The target was a YHS domain-containing (seleno)protein from Aestuariivivens sediminis, possibly a single domain of it, and the binder was a 125-residue nanobody.

Target sequence: MKLVNFLFVLLSIPALCQTLDYNSKKGLAVEGYDVVSYFNNEPKKGLKKFAIHVDNITYLFSSKENLISFRDNPEKYMPQYGGYCAYAVALKGKKVSIDPKTYKIIHDKLYLFYKGWGANTLDLWNEENEEIVLNKGDKNWHIIQFKK

Starting nanobody: QVQLQESGGGLVQAGGSLRLSCAASGRKLKRYAVGWFRQAPGKEREFVAAISSSDGSKKYVDSVKGRFTISRDNSKNTVYLEMNSLKPEDTAVYYCGASVFFPDPDSGLDLIDYWGQGTQVTVSS

The target's site combined helix residues (Tyr87, Ala88, Lys92, Thr121, Leu124, Glu127) with loop residues (Cys85, Lys94, Val96, Tyr114 and Gly116 through Ala119). Numbering runs sequentially along each chain, without an antibody scheme. Every structure and outcome here came from computation, not from an assay.

At the start, the nanobody's CDR1 reached the target's Leu124, Glu127 and Gly118, and CDR2 lay against Trp117 and Gly118. CDR3 met Trp117, Lys92 and a largely nonpolar patch around Tyr87. Each step made substitutions in the parent, the best design so far, and was compared with it.

In terms of binding the target, Ser52Leu in CDR2 with Phe101Val in CDR3 was predicted to make the nanobody inferior to the parent. Ser52 had touched the target's Trp117 and hydrogen-bonded to its backbone, while Phe101 had packed against Cys85, Tyr87, Ala88, Val96, Tyr114 and Thr121. The variant could not be placed reliably. Leucine lacks a hydroxyl and valine spans much less than a phenyl ring, so either change could have been responsible.

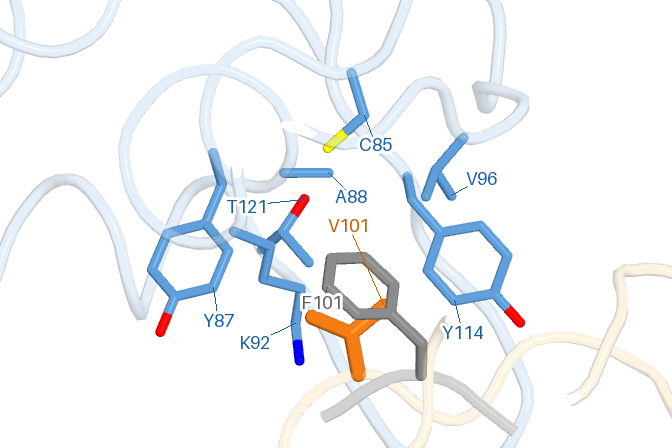
Phe101Val, with the old side chain gray, the new one orange, and target residues including Tyr87, Val96 and Tyr114 blue. Only one of the repeated predictions is pictured each time, with dashes for its possible hydrogen bonds; a bond that most other predictions lack is treated as absent in the text.

Predicted affinity following Val100Ile and Phe101Ala, both in CDR3, turned out lower. Val100 had rested on the target's Tyr87 and Leu124, and no dependable arrangement emerged for the variant. Isoleucine adds just one carbon whereas alanine removes a whole ring, which made position 101 the likelier cause, though the two were not separated.

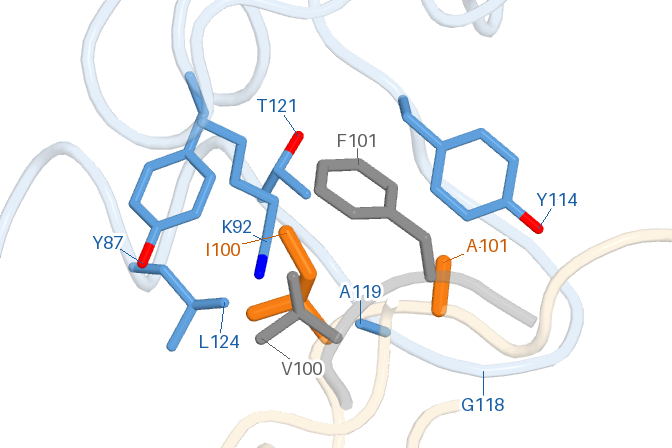
Phe101Ala and Val100Ile near the target's Tyr87, Tyr114, Thr121 and Leu124.

What Ser53Leu in CDR2 and Asp113Ser in CDR3 did was reduce modelled binding. Ser53 had hydrogen-bonded to the backbone of the target's Gly118, and Asp113 had formed a salt bridge with Lys92. Neither new side chain could do the same job, and the variant's position on the target was uncertain.

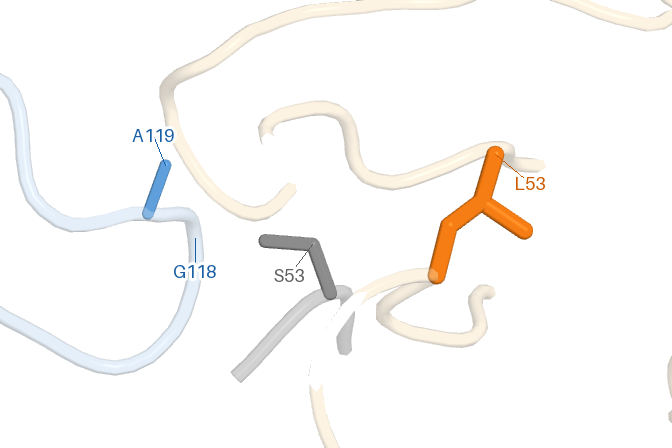
Ser53Leu beside the target's Gly118 and Ala119, with the variant laid onto the parent's pose.

Ser52Gly in CDR2 with Phe101Asp in CDR3 made the nanobody a poorer predicted binder than the parent. Again there was no trustworthy complex to inspect. Glycine removed the side chain beside the target's Trp117, and aspartate offered a charge to the patch that had held a phenyl ring. Stripping water from a carboxylate is costly, which may have contributed.

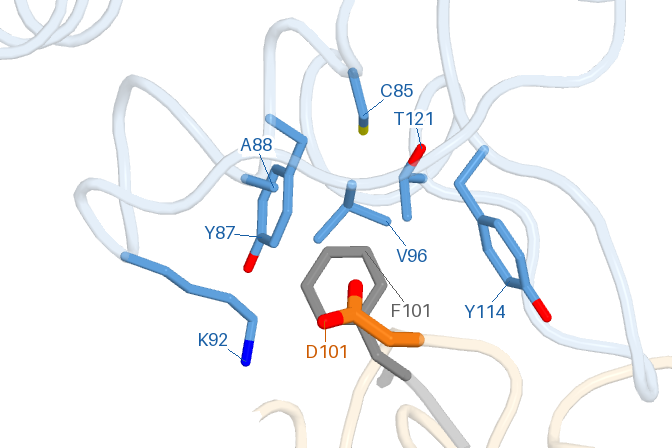
Phe101Asp among target residues including Cys85, Tyr87, Val96 and Tyr114.

Computed affinity following Ser53Leu alone turned out higher, and this variant became the parent. Leu53 made no lasting contact with the target. Instead, its CDR2 neighbors Ser54 and Asp55 took over hydrogen bonding to the Gly118 backbone, while Ser52 and Lys59 stopped packing on Trp117. The benefit therefore seemed to come from a resettled loop. Since the same substitution had fared worse alongside Asp113Ser, the comparison also pointed to the value of Asp113 and its salt bridge.

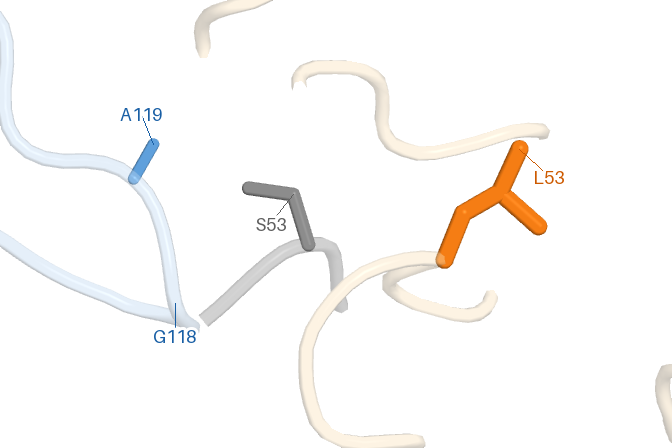
Ser53Leu near the target's Gly118 and Ala119.

Ser54Leu in CDR2 and Phe102Tyr in CDR3 together weakened predicted binding. Tyr102 still lay against the target's Trp117 and added a backbone hydrogen bond to Tyr114. Leu54 touched Gly118 but lost the serine's hydrogen bond to it, and the bonds from the nanobody's Ser52 and Asp55 also disappeared. Those CDR2 losses may have outweighed the gain.

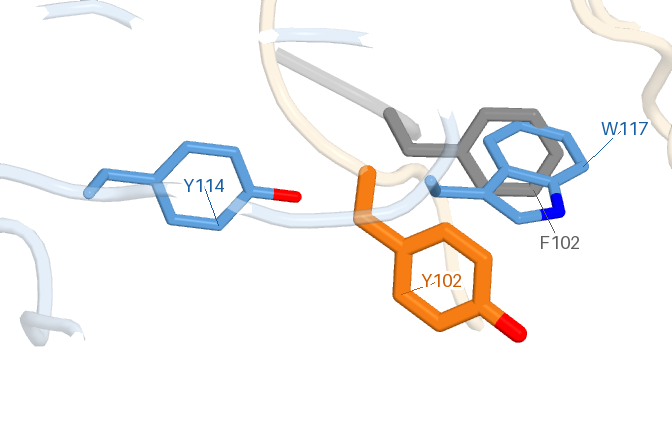
Phe102Tyr with the target's Tyr114 and Trp117.

With Ser52Thr and Lys58Leu, both in CDR2, the nanobody was expected to bind less well than the parent. Thr52 packed on the target's Trp117 without the serine's hydrogen bond, and Leu58 lost the lysine's faint contact with that residue. Ser54 and Asp55 also let go of the Gly118 backbone. Threonine keeps a hydroxyl, but its branch may have changed how the loop sat.

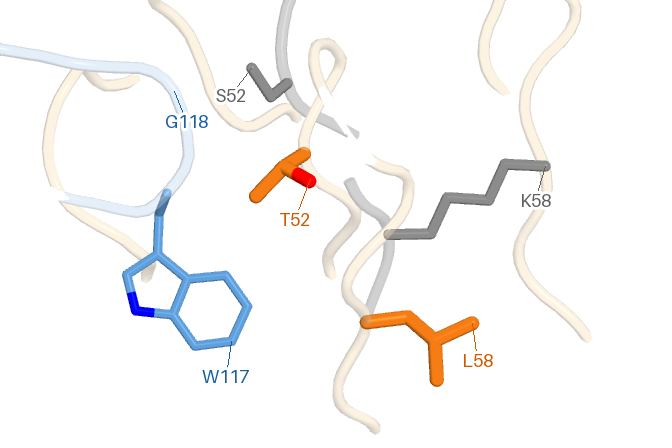
Ser52Thr and Lys58Leu beside the target's Trp117 and Gly118.

Modelled affinity following Arg31Tyr in CDR1 and Asp110Trp in CDR3 came out lower. Tyr31 kept the contact with the target's Leu124 and packed on Glu127, but replaced the salt bridge there with a hydrogen bond. Trp110 gave up a salt bridge to Lys94 and found no steady partner. Elsewhere, the nanobody's Lys28 paired with the target's Glu128 and its Lys59 returned to Trp117, while Ser52 and Asp55 lost their hydrogen bonds. The new contacts apparently did not compensate.

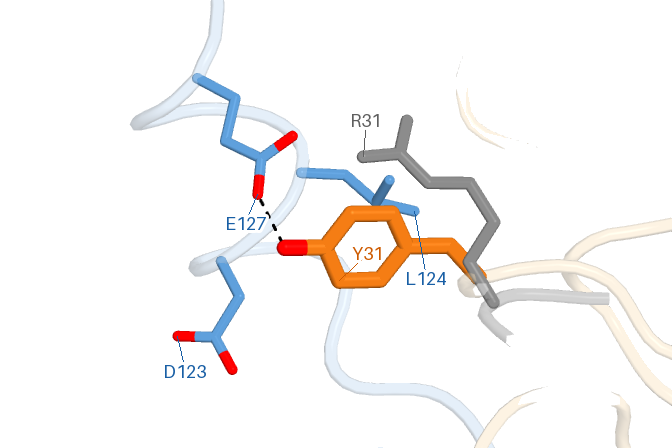
Arg31Tyr with the target's Asp123, Leu124 and Glu127.

The effect of Lys58Gly in CDR2 with Asp110Asn in CDR3 was to reduce predicted binding. Position 58 still only grazed the target's Trp117, and Asn110 touched Lys94 without the charge needed for a salt bridge. Ser54 and Asp55 lost their bonds to Gly118, perhaps because glycine loosened CDR2.

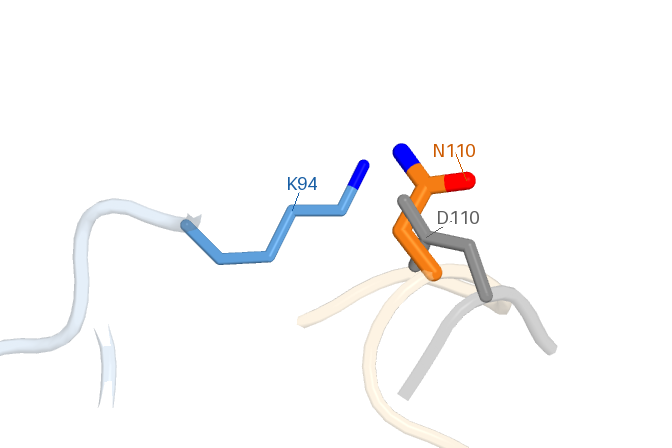
Asp110Asn beside the target's Lys94.

Val100Phe and Asp113Gly, both in CDR3, left the nanobody far inferior to the parent in predicted binding. Val100 had packed on the target's Leu124 and Asp113 had paired with Lys92, but the variant had no convincing placement. A ring may have been too large for the valine's space, and glycine removed a charge already implicated as useful.

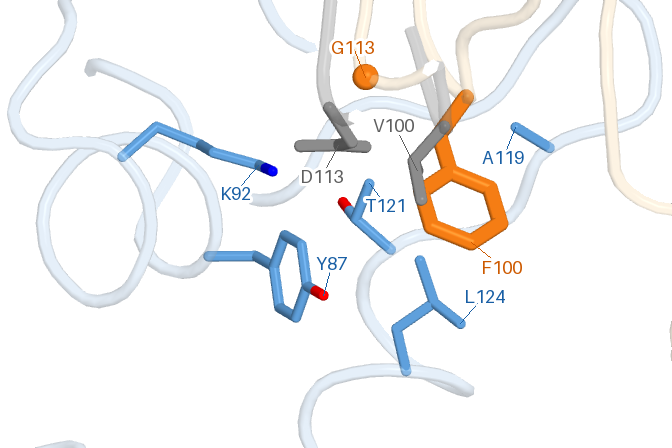
Val100Phe and Asp113Gly near the target's Tyr87, Lys92 and Leu124.

Computed affinity following Phe102Val and Asp113Thr in CDR3 turned out much lower, and the new contacts could not be established. Valine offered less surface than the ring that had met the target's Trp117, and threonine could not form the salt bridge to Lys92. Serine, glycine and threonine at position 113 had now all accompanied losses, consistent with a need for the negative charge.

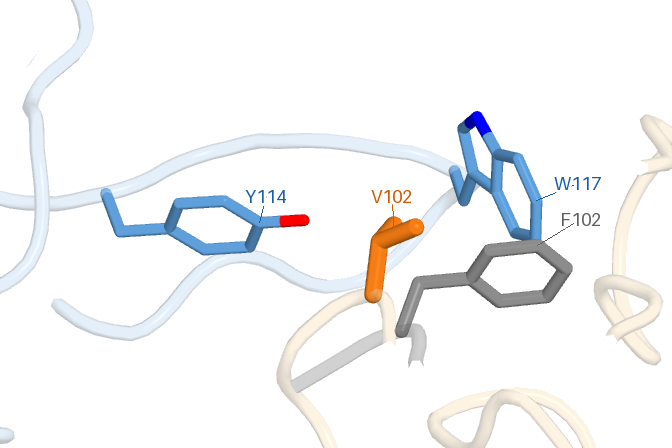
Phe102Val near the target's Tyr114 and Trp117.

What Ser54Asn in CDR2 and Phe101Gly in CDR3 did was sharply reduce modelled binding. Asparagine could in principle have kept the serine's hydrogen bond to the target's Gly118, but glycine left nothing to cover Tyr87, Ala88, Val96, Tyr114 and Thr121. With the complex unresolved, the missing ring was a plausible but unproven explanation.

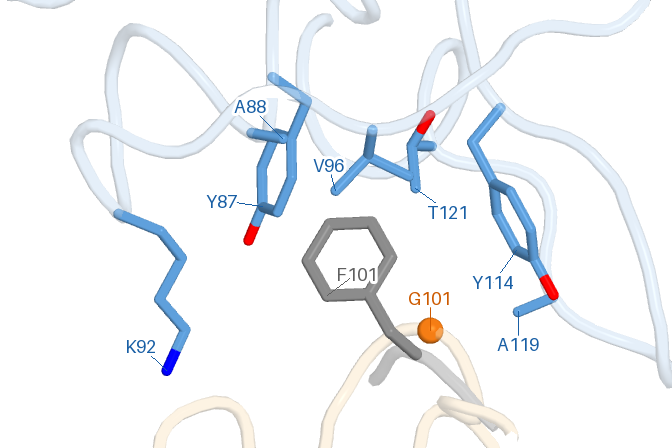
Phe101Gly near the target's Tyr87, Val96 and Tyr114, with the variant laid onto the parent's pose.

Ser54Met in CDR2 with Phe101Arg in CDR3 made the nanobody a far poorer predicted binder than the parent. Here too the placement was unreliable. Methionine lacked the hydroxyl for the target's Gly118, and arginine brought a charge to the patch around Tyr87 and Val96. Arginine is large, so bulk alone seemed unlikely to replace phenylalanine, although position 54 shared the suspicion.

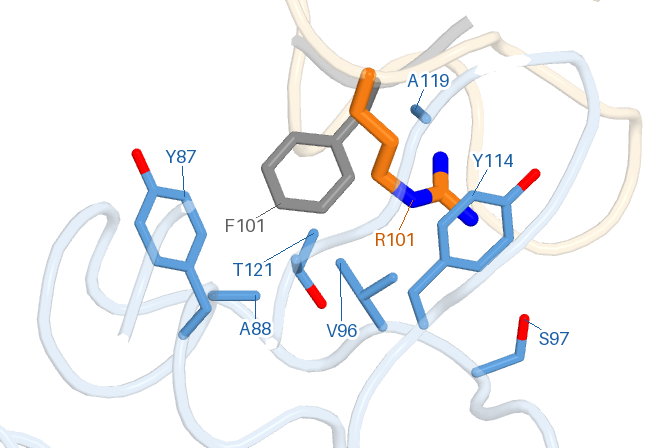
Phe101Arg among target residues including Tyr87, Val96, Ser97 and Tyr114.

Predicted affinity following Asp110Ser in CDR3 turned out essentially unchanged, and the parent was kept. The salt bridge to the target's Lys94 gave way to glancing contacts with Lys92 and Lys94. This ion pair thus appeared dispensable, as exposed ones often are when water competes for the charges. Its loss alone probably did not explain the earlier results with tryptophan and asparagine.

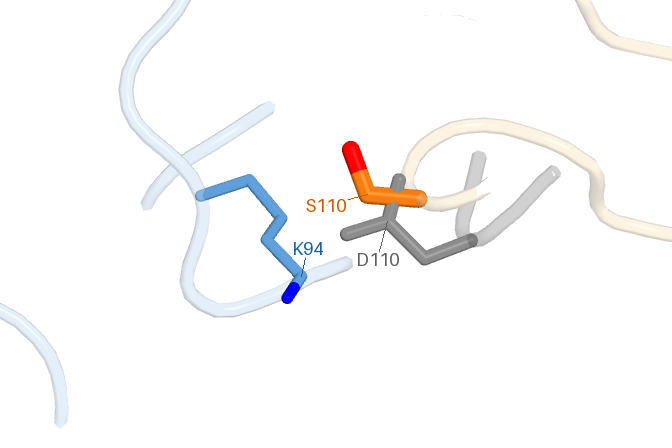
Asp110Ser beside the target's Lys94.

Ser52Gly in CDR2 and Phe102Met in CDR3 boosted computed binding, and both were carried forward. Flexible, nonpolar Met102 kept the packing on the target's Trp117 and added a backbone hydrogen bond to Tyr114. Gly52 only brushed Trp117, losing the serine's hydrogen bond, and Ser54 and Asp55 lost theirs to Gly118. Tyr102 had made the same Tyr114 bond in a weaker design that also lost CDR2 bonds, so the contacts did not fully explain this gain.

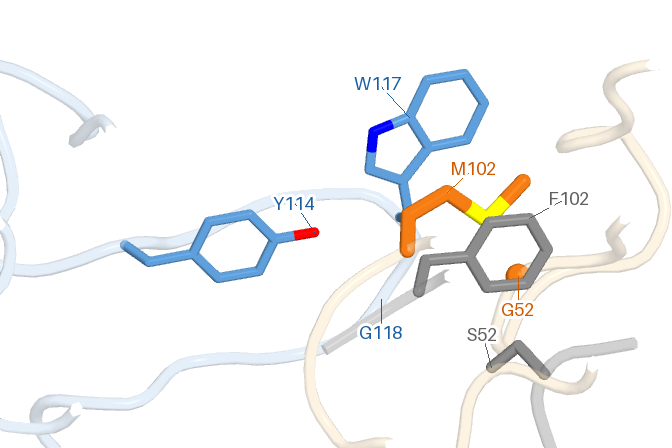
Phe102Met and Ser52Gly with the target's Tyr114, Trp117 and Gly118.

With Ala33Ile in CDR1 and Ser57Lys in CDR2, the nanobody was predicted to be inferior to the new parent. Ala33 had lacked a steady contact, whereas Ile33 reached the target's Trp117. Lys57 packed on Trp117 as the serine had, and Asp55 regained its bond to Gly118. Contacts were added, so they did not account for the decline.

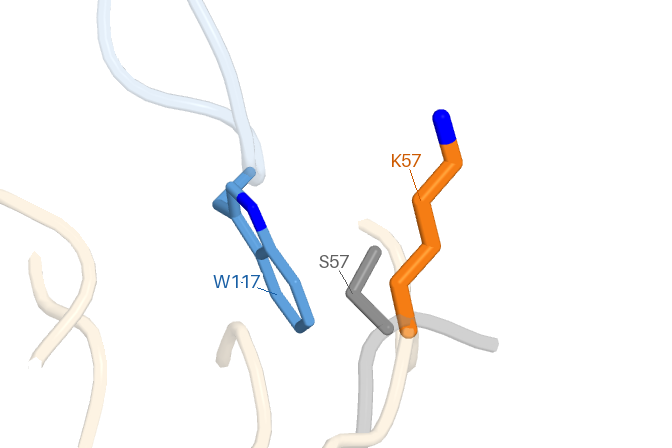
Ser57Lys beside the target's Trp117.

Modelled affinity following Gly52Ser in CDR2 and Pro103Asp in CDR3 came out lower. Ser52 packed on the target's Trp117 more fully than glycine had, Asp103 touched it where proline had made no steady contact, and the nanobody's Ala50 joined them. However, Met102 lost its backbone bond to Tyr114. Proline restricts the backbone and may have been holding its neighbor in place.

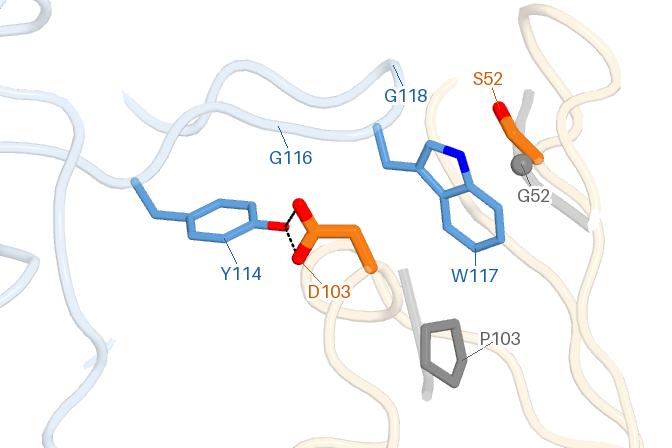
Pro103Asp and Gly52Ser near the target's Tyr114, Gly116, Trp117 and Gly118, with the parent laid onto the new pose.

What Ala33Ile in CDR1 and Pro105Gly in CDR3 did was greatly boost predicted binding, and both were kept. Ile33 packed on the target's Trp117 and Ala119, a nonpolar surface the parent's alanine had not held. Ser54 and Asp55 recovered their hydrogen bonds to the Gly118 backbone, and Asp55 also packed there. Neither proline nor glycine at 105 had a steady target contact, so any effect was probably indirect, through the freedom of CDR3. Because Ala33Ile had fared worse with Ser57Lys, the partner substitution evidently mattered, and credit belonged to the pair.

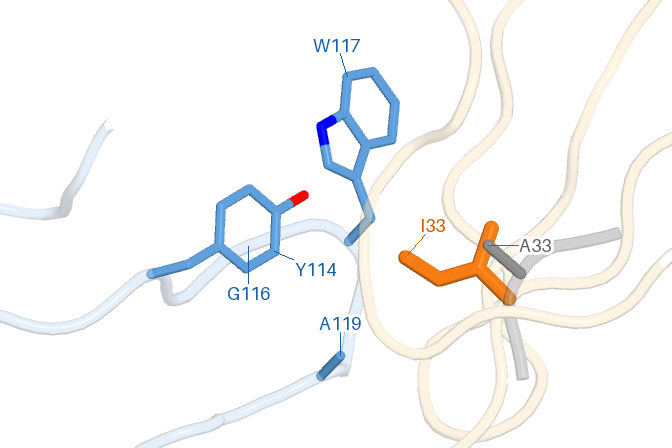
Ala33Ile with the target's Tyr114, Gly116, Trp117 and Ala119.

That variant was the best overall. It carried Ala33Ile, Ser52Gly, Ser53Leu, Phe102Met and Pro105Gly, had a confidently modelled interface, and was predicted to bind far better than the start.

Final nanobody: QVQLQESGGGLVQAGGSLRLSCAASGRKLKRYIVGWFRQAPGKEREFVAAIGLSDGSKKYVDSVKGRFTISRDNSKNTVYLEMNSLKPEDTAVYYCGASVFMPDGDSGLDLIDYWGQGTQVTVSS

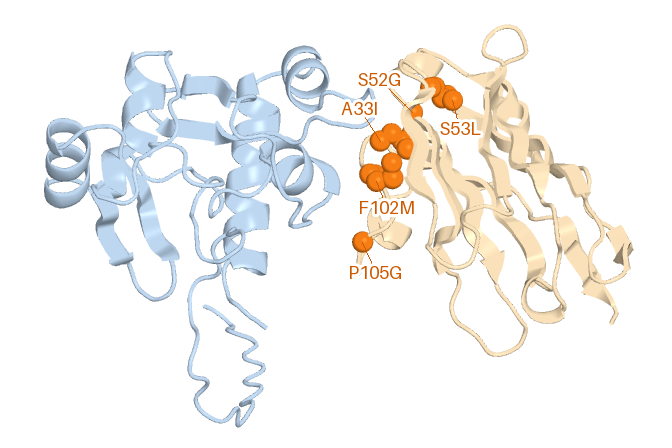
The whole final complex, with the target pale blue, the nanobody pale orange, and side chains differing from the start as orange spheres.

The predictions favored a binder with an aromatic ring at position 101, covering the target's patch around Tyr87, Val96 and Tyr114, and an acidic residue at 113 facing Lys92. Around the target's Trp117 they favored nonpolar packing from Ile33 and Met102, supported by Ser57 and Lys59, with the backbone of 102 bonded to Tyr114. Small polar side chains at 54 and 55 suited the Gly118 backbone, although one improvement came without those bonds. The best design also kept a compact valine at 100 against Leu124 and the basic Lys28 and Arg31 opposite Glu127, while the charge at 110 appeared optional.

The predictions disfavored designs that shrank or charged position 101, neutralized 113, or replaced Ser54, Lys58 or Pro103, though these substitutions always came with a partner. Extra contacts were no guarantee of improvement. The favored Leu53, Gly52 and Gly105 made little or no contact with the target, which suggested that the shape of the binder's loops mattered alongside the side chains that touched it.